User: The target is the type II toxin-antitoxin system MqsA family antitoxin from Oceanispirochaeta crateris.

Target sequence: MQGVIMLKDQCPICGGDLIRETRKFTSNYKDQEYSYDQIGDWCDECDESFFGPEDLKVSKKERTDKKREIDHLLRTEEIKQFRSKMKLSQKDASILFGGGPMAFSKYERGEQSQSRSTDILMKLLLNNTISLDDIKKVDCV

Starting minibinder: MMSRKELRPVAYVFYLYFYETRSEDQIIDALYRFLKRIEPENADELLEIVKELLKEIMEEEEQ

Structure prediction before any mutation:
């Protein structure tokens, strides 16, 4: 895989030592800060940090949930709780709400956020404003 | 002065390590700091080349 590059011992920016560990990292989304725990290579000399593809995979779910919080979307655990309450498998939920056969698997792994419309429907179902029968009735039209 | 061909792997490394968690401006700033360290006399000219390379890399990865 030519696209994966492993950092050596030295910071590419300043030449200082890299320390491999997990630290709090602060990033921005829609002009709002969010922080999360990130494994990576850290340079204390220039204060830069480097996260490879595998490092980003580890943090992906937490990062997605932080962005969901900013976007006012249900987070991973809330989506899982929604499915449990509705007694839906990931496959059946994906079929019911659309978005492809892997949609709810992706939402619950944090690989992709649900659309705002999907999120609103889940919230309306959770608060009993509508029922699954209401959705099925509309779907027959 | 480093050539475009020599700069492309550098731009790609910075893209890989920064794209998911930093803005484009932050990546450009990190690249500039690197260029100032290794070729201070040419850093401004090299930065313009690297900006073009970064745009190309980002477009290719979106495909």
């Amino acid at each position: 895989m030519q696209g994966v590059i492993m950092l050596k011992d030295q910071c590419p920016i300043c030449g200082g030592d890299l320390i491999r560990e997990t630290r709090k990292f602060t990033s921005n989304y829609k002009d709002q800060e969010y922080s999360y725990d990130q494994i990576g290579d850290w340079c204390d000399e220039c204060d830069e940090s480097f996260f490879g593809p595998e490092d980003l995979k580890v943090s992906k779910k937490e990062r997605t949930d932080k962005k969901r919080e900013i976007d006012h979307l249900l987070r991973t655990e809330e989506i899982k709780q929604f499915r449990s309450k509705m007694k839906l498998s990931q496959k059946d939920a994906s079929i019911l709400f659309g978005g492809g056969p892997m949609a709810f698997s992706k939402y619950e792994r944090g690989e992709q956020s649900q659309s705002r419309s999907t999120d609103i429907l889940m919230k309306l179902l959770l608060n009993n404003t509508i029922s699954l029968d209401d959705i099925k009735k509309v779907d027959c039209v | 002065m480093m050539s475009r061909k020599e700069l492309r792997p550098v731009a790609y490394v910075f893209y890989l390590y920064f794209y998911e968690t930093r803005s484009e401006d932050q990546i450009i700033d990190a690249l500039y700091r690197f260029l100032k360290r290794i070729e201070p006399e040419n850093a401004d000219e090299l930065l313009e080349i690297v900006k073009e390379l970064l745009k190309e890399i980002m477009e290719e990865e979106e495909q």

All structures and outcomes discussed here are computed predictions, unverified by measurement.

The first variant carries R22M, F34M and R37K. Binder R22 touches target F25, salt-bridges E48 and hydrogen-bonds S49. Binder F34 touches target P12, while binder R37 bonds to the target backbone at P12 and I13. Is this combination favourable for binding?

Expert: It is predicted to be strongly unfavourable, with no reliable bound arrangement. Losing the arginines' polar contacts may contribute, but the three effects cannot be separated.

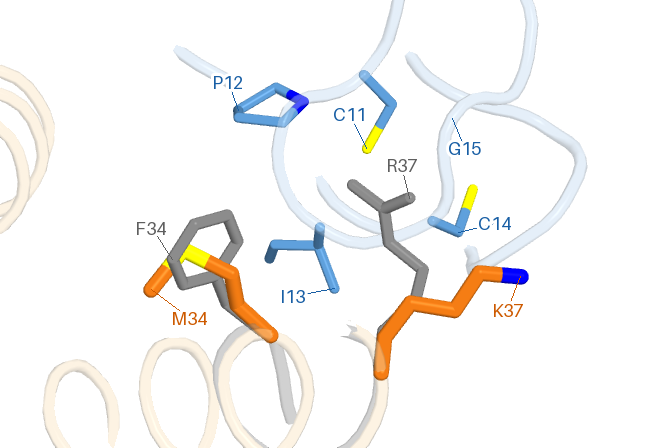
R37K and F34M overlaid on the earlier pose near target P12, I13 and C14, with old side chains gray, new ones orange and target residues blue. The close-ups each come from a single predicted structure, whose polar contacts are dashed; a bond that most other predictions lack is treated as absent in the text.

User: Binder V13 touches target I5, and binder Y17 bonds to that residue's backbone while lying against target L7, F50, F51 and G52. How do V13N, Y17H and R22N together stack up against the start?

Expert: Far behind in predicted binding, without a convincing pose. Smaller or more polar residues probably sacrifice hydrophobic packing and the salt bridge to target E48.

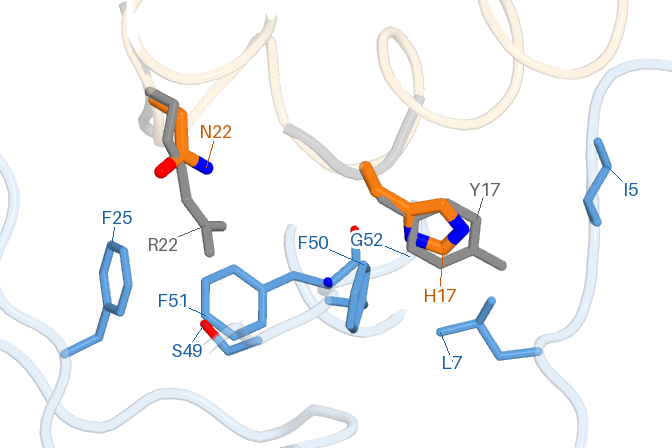
Y17H and R22N overlaid on the earlier pose near target I5, F25, S49 and F50.

User: Binder A30 only grazes target I13. How would binding shift with A30E?

Expert: It is expected to weaken sharply, and the binder's placement becomes uncertain. A larger, charged side chain probably fits poorly beside hydrophobic target I13 and may repel target E48.

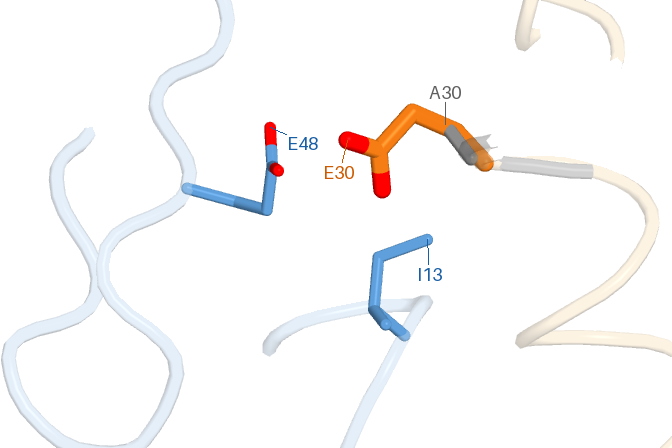
A30E beside target I13 and E48.

User: Binder L16 brushes target F51. Would L16V impair recognition?

Expert: No, predicted recognition improves, making this the best design so far. Binder V16 rests against target P53, and binder F18 gains contact with target E48. The shorter side chain may let the first helix settle more snugly.

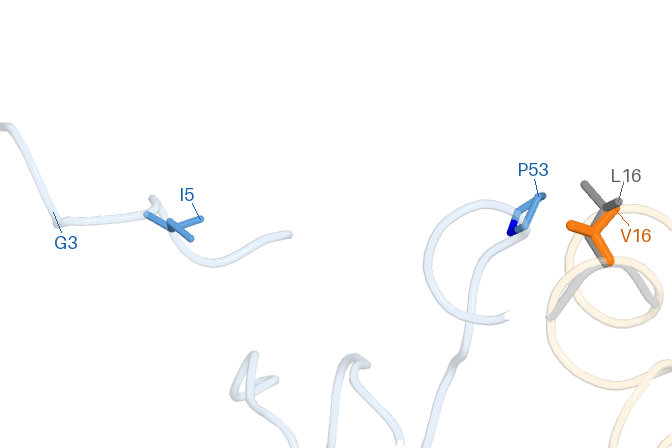
L16V with target G3, I5 and P53.

User: Keeping L16V, the next variant adds R8Y, F14Y and L54H. Binder F14 touches target I13, while binder R8 and L54 have no lasting target contact. Favourable or unfavourable?

Expert: Very unfavourable in the model, which finds no dependable pose. A hydroxyl near target I13 could be costly, though the other substitutions might disturb the binder's helices.

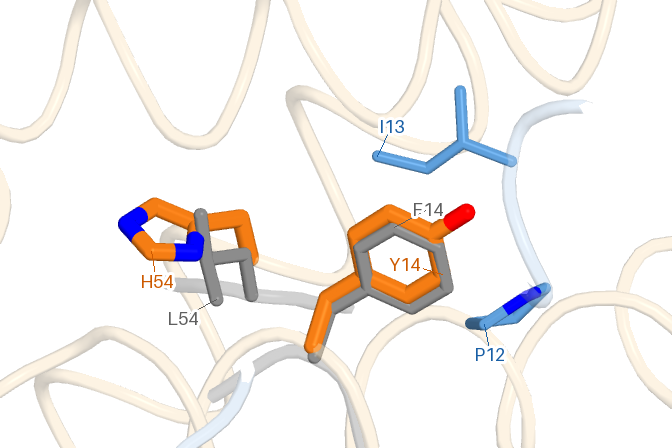
F14Y and L54H, with target P12 and I13.

User: How does a variant with F14L, Y17K and R37S compare? The old residues meet target I13, the F50–G52 stretch and the P12–C14 loop, respectively.

Expert: Its predicted binding falls far behind the best design so far, with no clear docking position. Removing two aromatic rings and arginine's backbone hydrogen bonds plausibly strips away too much interface.

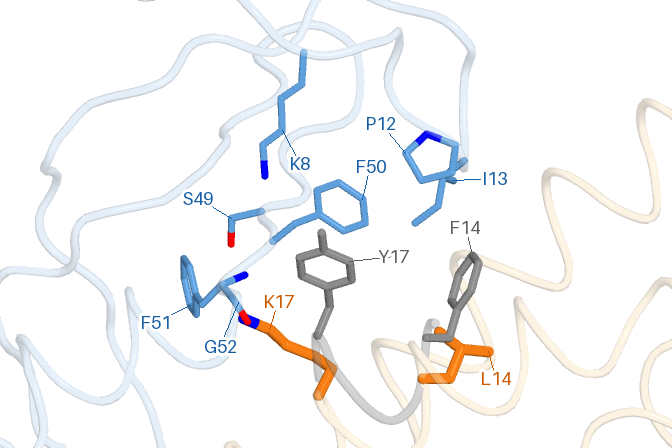
Y17K and F14L overlaid on the earlier pose near target I13, F50 and F51.

User: Binder F18 touches target E48 and F50. Binder E20, in the loop, touches target L56 and salt-bridges R63. What would F18M with E20S do to binding?

Expert: Predicted binding hardly shifts, so neither is kept. Binder M18 retains target F50, but the salt bridge goes, as does binder T21's hydrogen bond to target S27. New contacts may compensate: binder F14 with target P12, binder A30 with target I13, and a backbone hydrogen bond between binder Y17 and target F51.

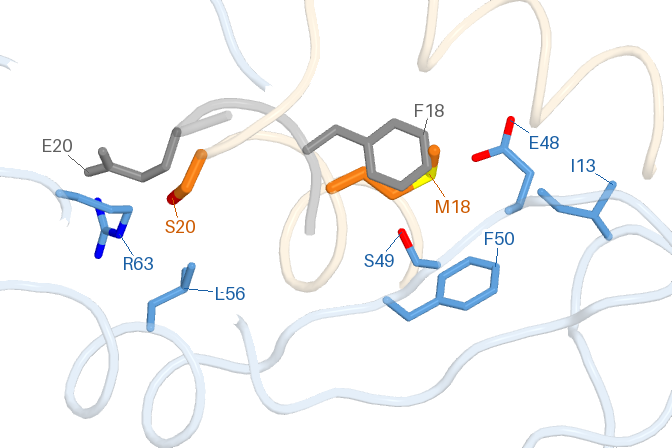
F18M and E20S with target E48, F50, L56 and R63.

User: Binder F18 meets target E48 and F50, binder S23 has no steady partner, and binder F34 meets target P12 and I13. Is it true that F18L, S23T and F34M together impair recognition?

Expert: Not true; modelled recognition improves, and all three join the best design so far. Binder L18 keeps target F50, binder M34 keeps target I13, and binder T23 remains unengaged. Binder F14, Y17 and A30 gain the same contacts as in the previous, neutral variant, so those alone do not explain the improvement. Slimmer hydrophobic side chains may fit better.

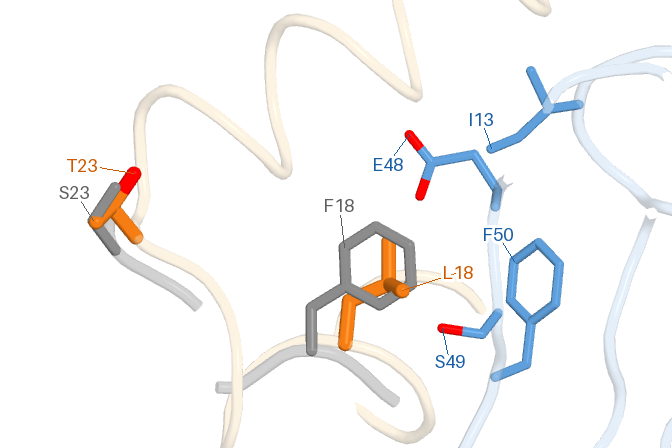
F18L and S23T, with target I13, E48 and F50.

User: Binder F14 now covers target P12 and I13, and binder L18 sits against target F50. Is F14W with L18D favourable?

Expert: It is predicted to be highly unfavourable, leaving no trustworthy pose. Tryptophan may crowd the target loop, and aspartate would put a charge against a hydrophobic ring.

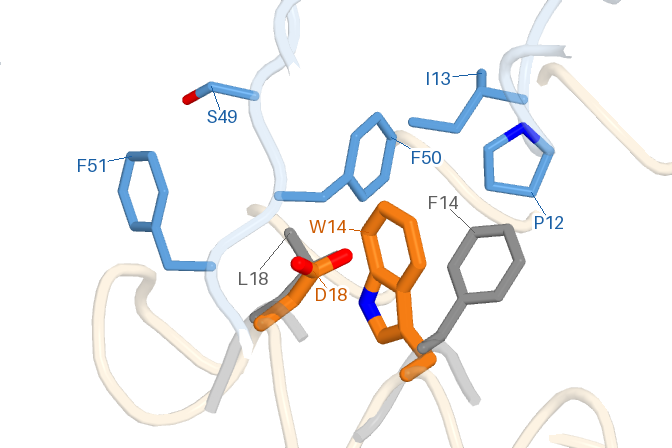
F14W and L18D overlaid on the earlier pose near target P12, I13 and F50.

User: Binder M34, on the second helix, contacts target I13. How does M34Q stack up?

Expert: Far behind in predicted binding, although binder Q34 touches target P12 and I13 and hydrogen-bonds the P12 backbone. Partly burying a polar amide may cost more than that bond repays.

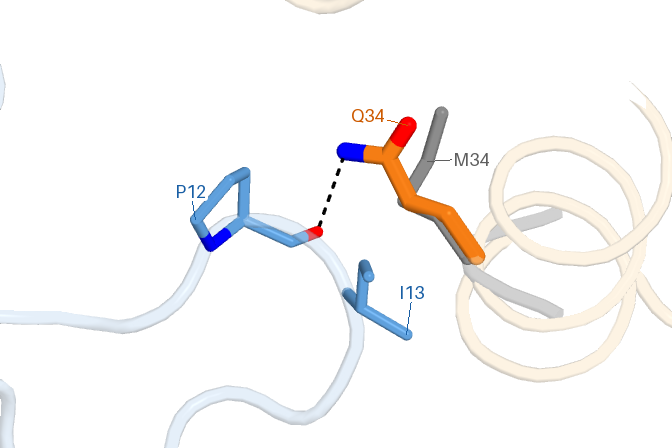
M34Q beside target P12 and I13.

User: Binder R37 bonds to the backbone of target P12 and I13 and touches C14. How would binding respond to R37K plus M34L, which alters the neighbouring contact with target I13?

Expert: It is expected to weaken greatly. Binder L34 still meets target I13, but binder K37 bonds to the target's C14 backbone instead. Lysine probably cannot reproduce the hydrogen bonding of arginine's broad tip, though leucine may share the blame.

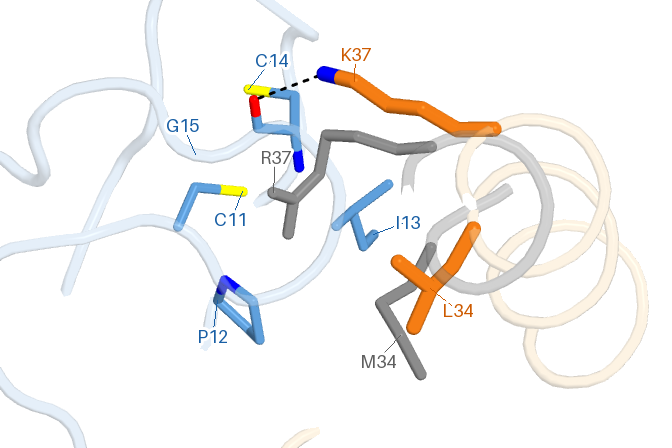
R37K and M34L along the target's C11–G15 loop.

User: Would M34V, replacing only the methionine against target I13, impair recognition?

Expert: Yes, severely, according to the prediction. Binder V34 still touches target I13, so the contacts offer little explanation. Valine's short, beta-branched shape may suit both the site and the helix poorly.

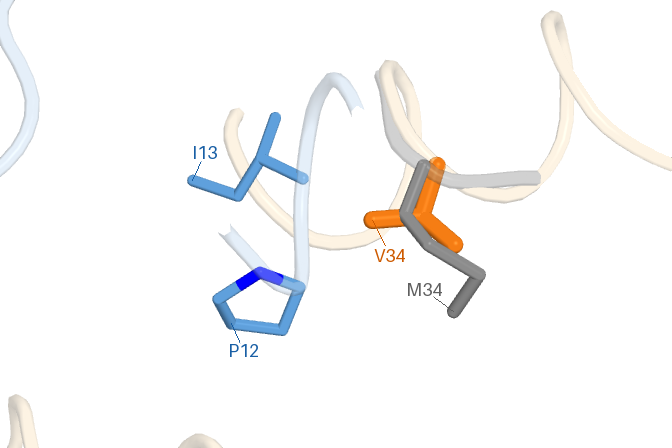
M34V beside target P12 and I13.

User: Binder A11, in the first helix, has no stable target contact. Is A11L favourable?

Expert: It is computed to be strongly unfavourable. Leucine makes no stable target contact either, so the cause may be indirect, such as extra bulk disturbing the binder's own packing.

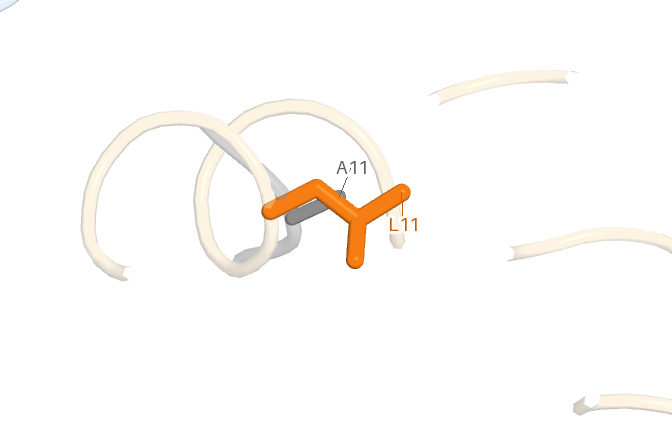
A11L, with no target residue close enough to show.

User: Binder F14 lies against target P12 and I13. Where does F14Y alone stand against the best design so far?

Expert: Far behind in modelled binding, with no settled pose. The only addition is a hydroxyl, suggesting that this site lacks room or a hydrogen-bond partner for it.

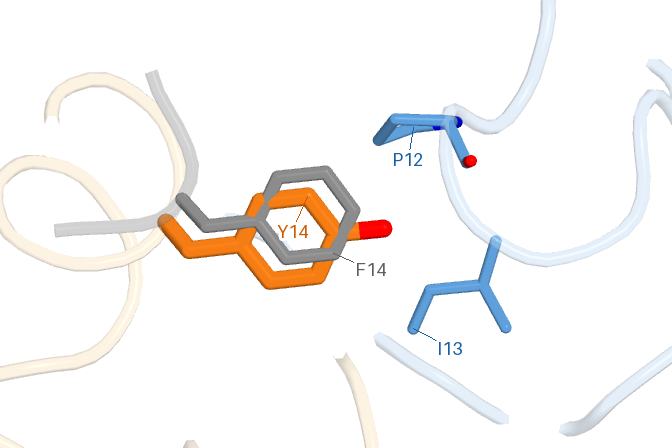
F14Y beside target P12 and I13.

User: How would binding shift with F14N at that same contact?

Expert: It is predicted to weaken sharply. Binder N14 only skims target P12, I13 and F50, and binder V16 loses target P53. A small polar residue probably leaves this hydrophobic site underfilled.

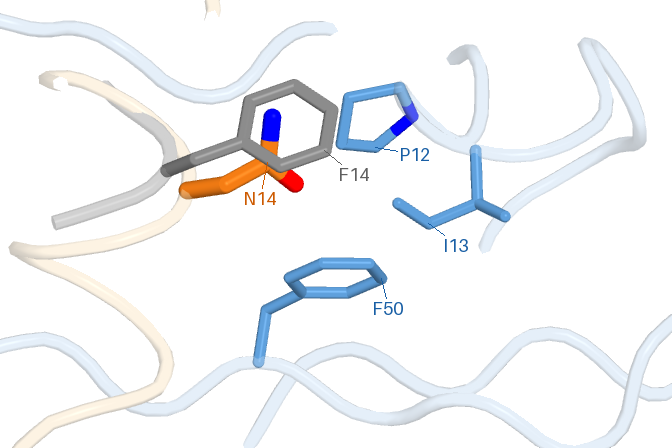
F14N with target P12, I13 and F50.

User: Binder F14 meets target P12 and I13, binder V16 meets target P53, and binder L47 has no persistent target contact. Would F14K, V16G and L47I together impair recognition?

Expert: Yes, predicted recognition suffers greatly, and no reliable complex emerges. Lysine may bring charge into a hydrophobic site, while glycine could remove packing and loosen the helix.

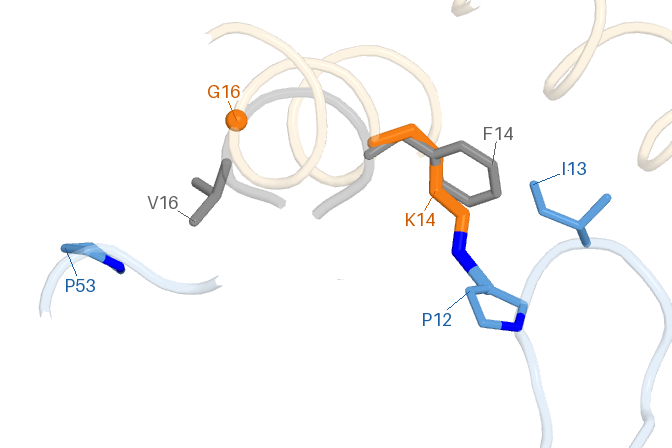
F14K and V16G with target P12, I13 and P53.

User: Binder E20 touches target L56, and binder M34 touches target I13. Is E20Y with M34I favourable or unfavourable?

Expert: Very unfavourable by prediction, with the pose left uncertain. Isoleucine may repeat valine's branching problem at position 34, but tyrosine's contribution is unresolved.

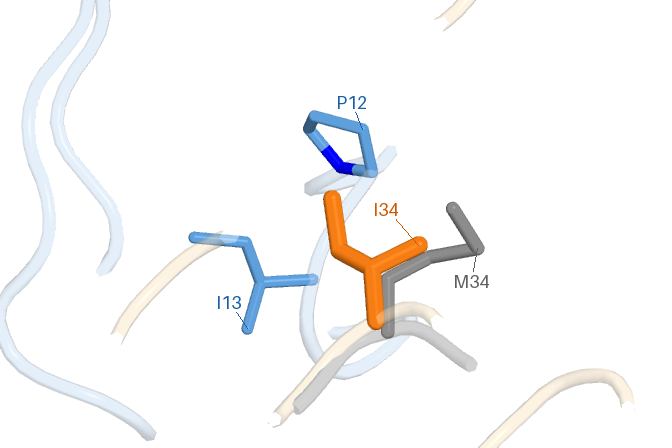
M34I beside target P12 and I13.

User: How does M34L alone compare, at that contact with target I13?

Expert: Its predicted binding is behind the best design so far. Binder L34 only grazes target P12 and I13, binder Y17 loses target L7, and binder R37 loses its bond to target P12. Leucine may shift how the binder sits. The earlier pairing with R37K fares worse still, suggesting that lysine carries its own cost.

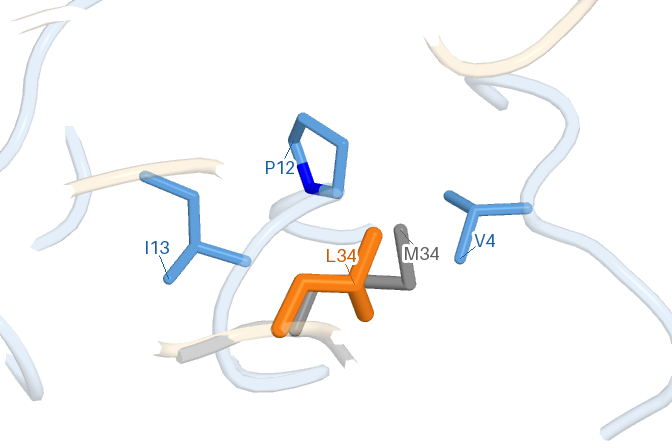
M34L with target V4, P12 and I13.

User: Binder V13 now only brushes target I5 and L7, and binder I38 has no steady target contact. How would binding change with V13Q and I38K?

Expert: It is expected to strengthen, and both are kept. Binder Q13 rests against target I5 and hydrogen-bonds its backbone, while binder K38 remains unengaged. Binder P9 and Y12 gain contacts with target I5 and V4, respectively. Glutamine's reach may secure the target's N-terminal segment, although neither substitution is tested alone.

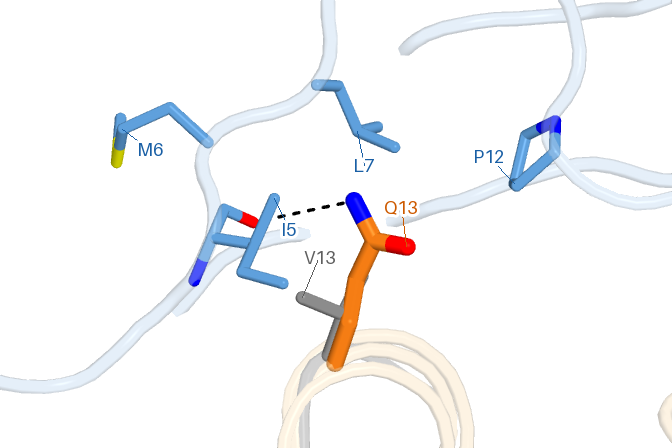
V13Q with target I5, M6, L7 and P12.

User: Which design is best overall?

Expert: The one carrying V13Q, L16V, F18L, S23T, F34M and I38K. Its predicted binding is far better than the start's, and its interface is confidently modelled.

Final sequence: MMSRKELRPVAYQFYVYLYETRTEDQIIDALYRMLKRKEPENADELLEIVKELLKEIMEEEEQ

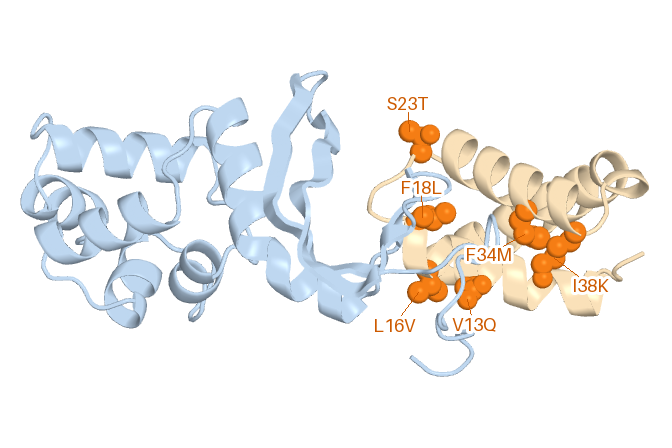
The final complex, with the target pale blue, the binder pale orange and side chains that differ from the start as orange spheres.

User: What does this target want from a binder?

Expert: The predictions favour a close hydrophobic fit around target P12 and I13, supplied by binder F14, a small A30 and a flexible, unbranched M34. Single substitutions support these preferences most directly. Binder R37 hydrogen-bonds the same loop's backbone, where lysine appears a poor replacement.

Around target F50–P53, the favoured design places binder V16, an aromatic Y17 and a hydrophobic L18. Binder R22 and R33 salt-bridge target E48, binder T21 meets target F25 and F51, and binder Q13 offers an amide to the target's I5 backbone. Apart from V16, the case for these rests on modelled contacts or combined substitutions.

In the binder, the predictions argue against polar groups at 14, glutamate at 30, polar or branched aliphatic replacements for M34, and extra bulk at 11, even though that position has no steady contact with the target.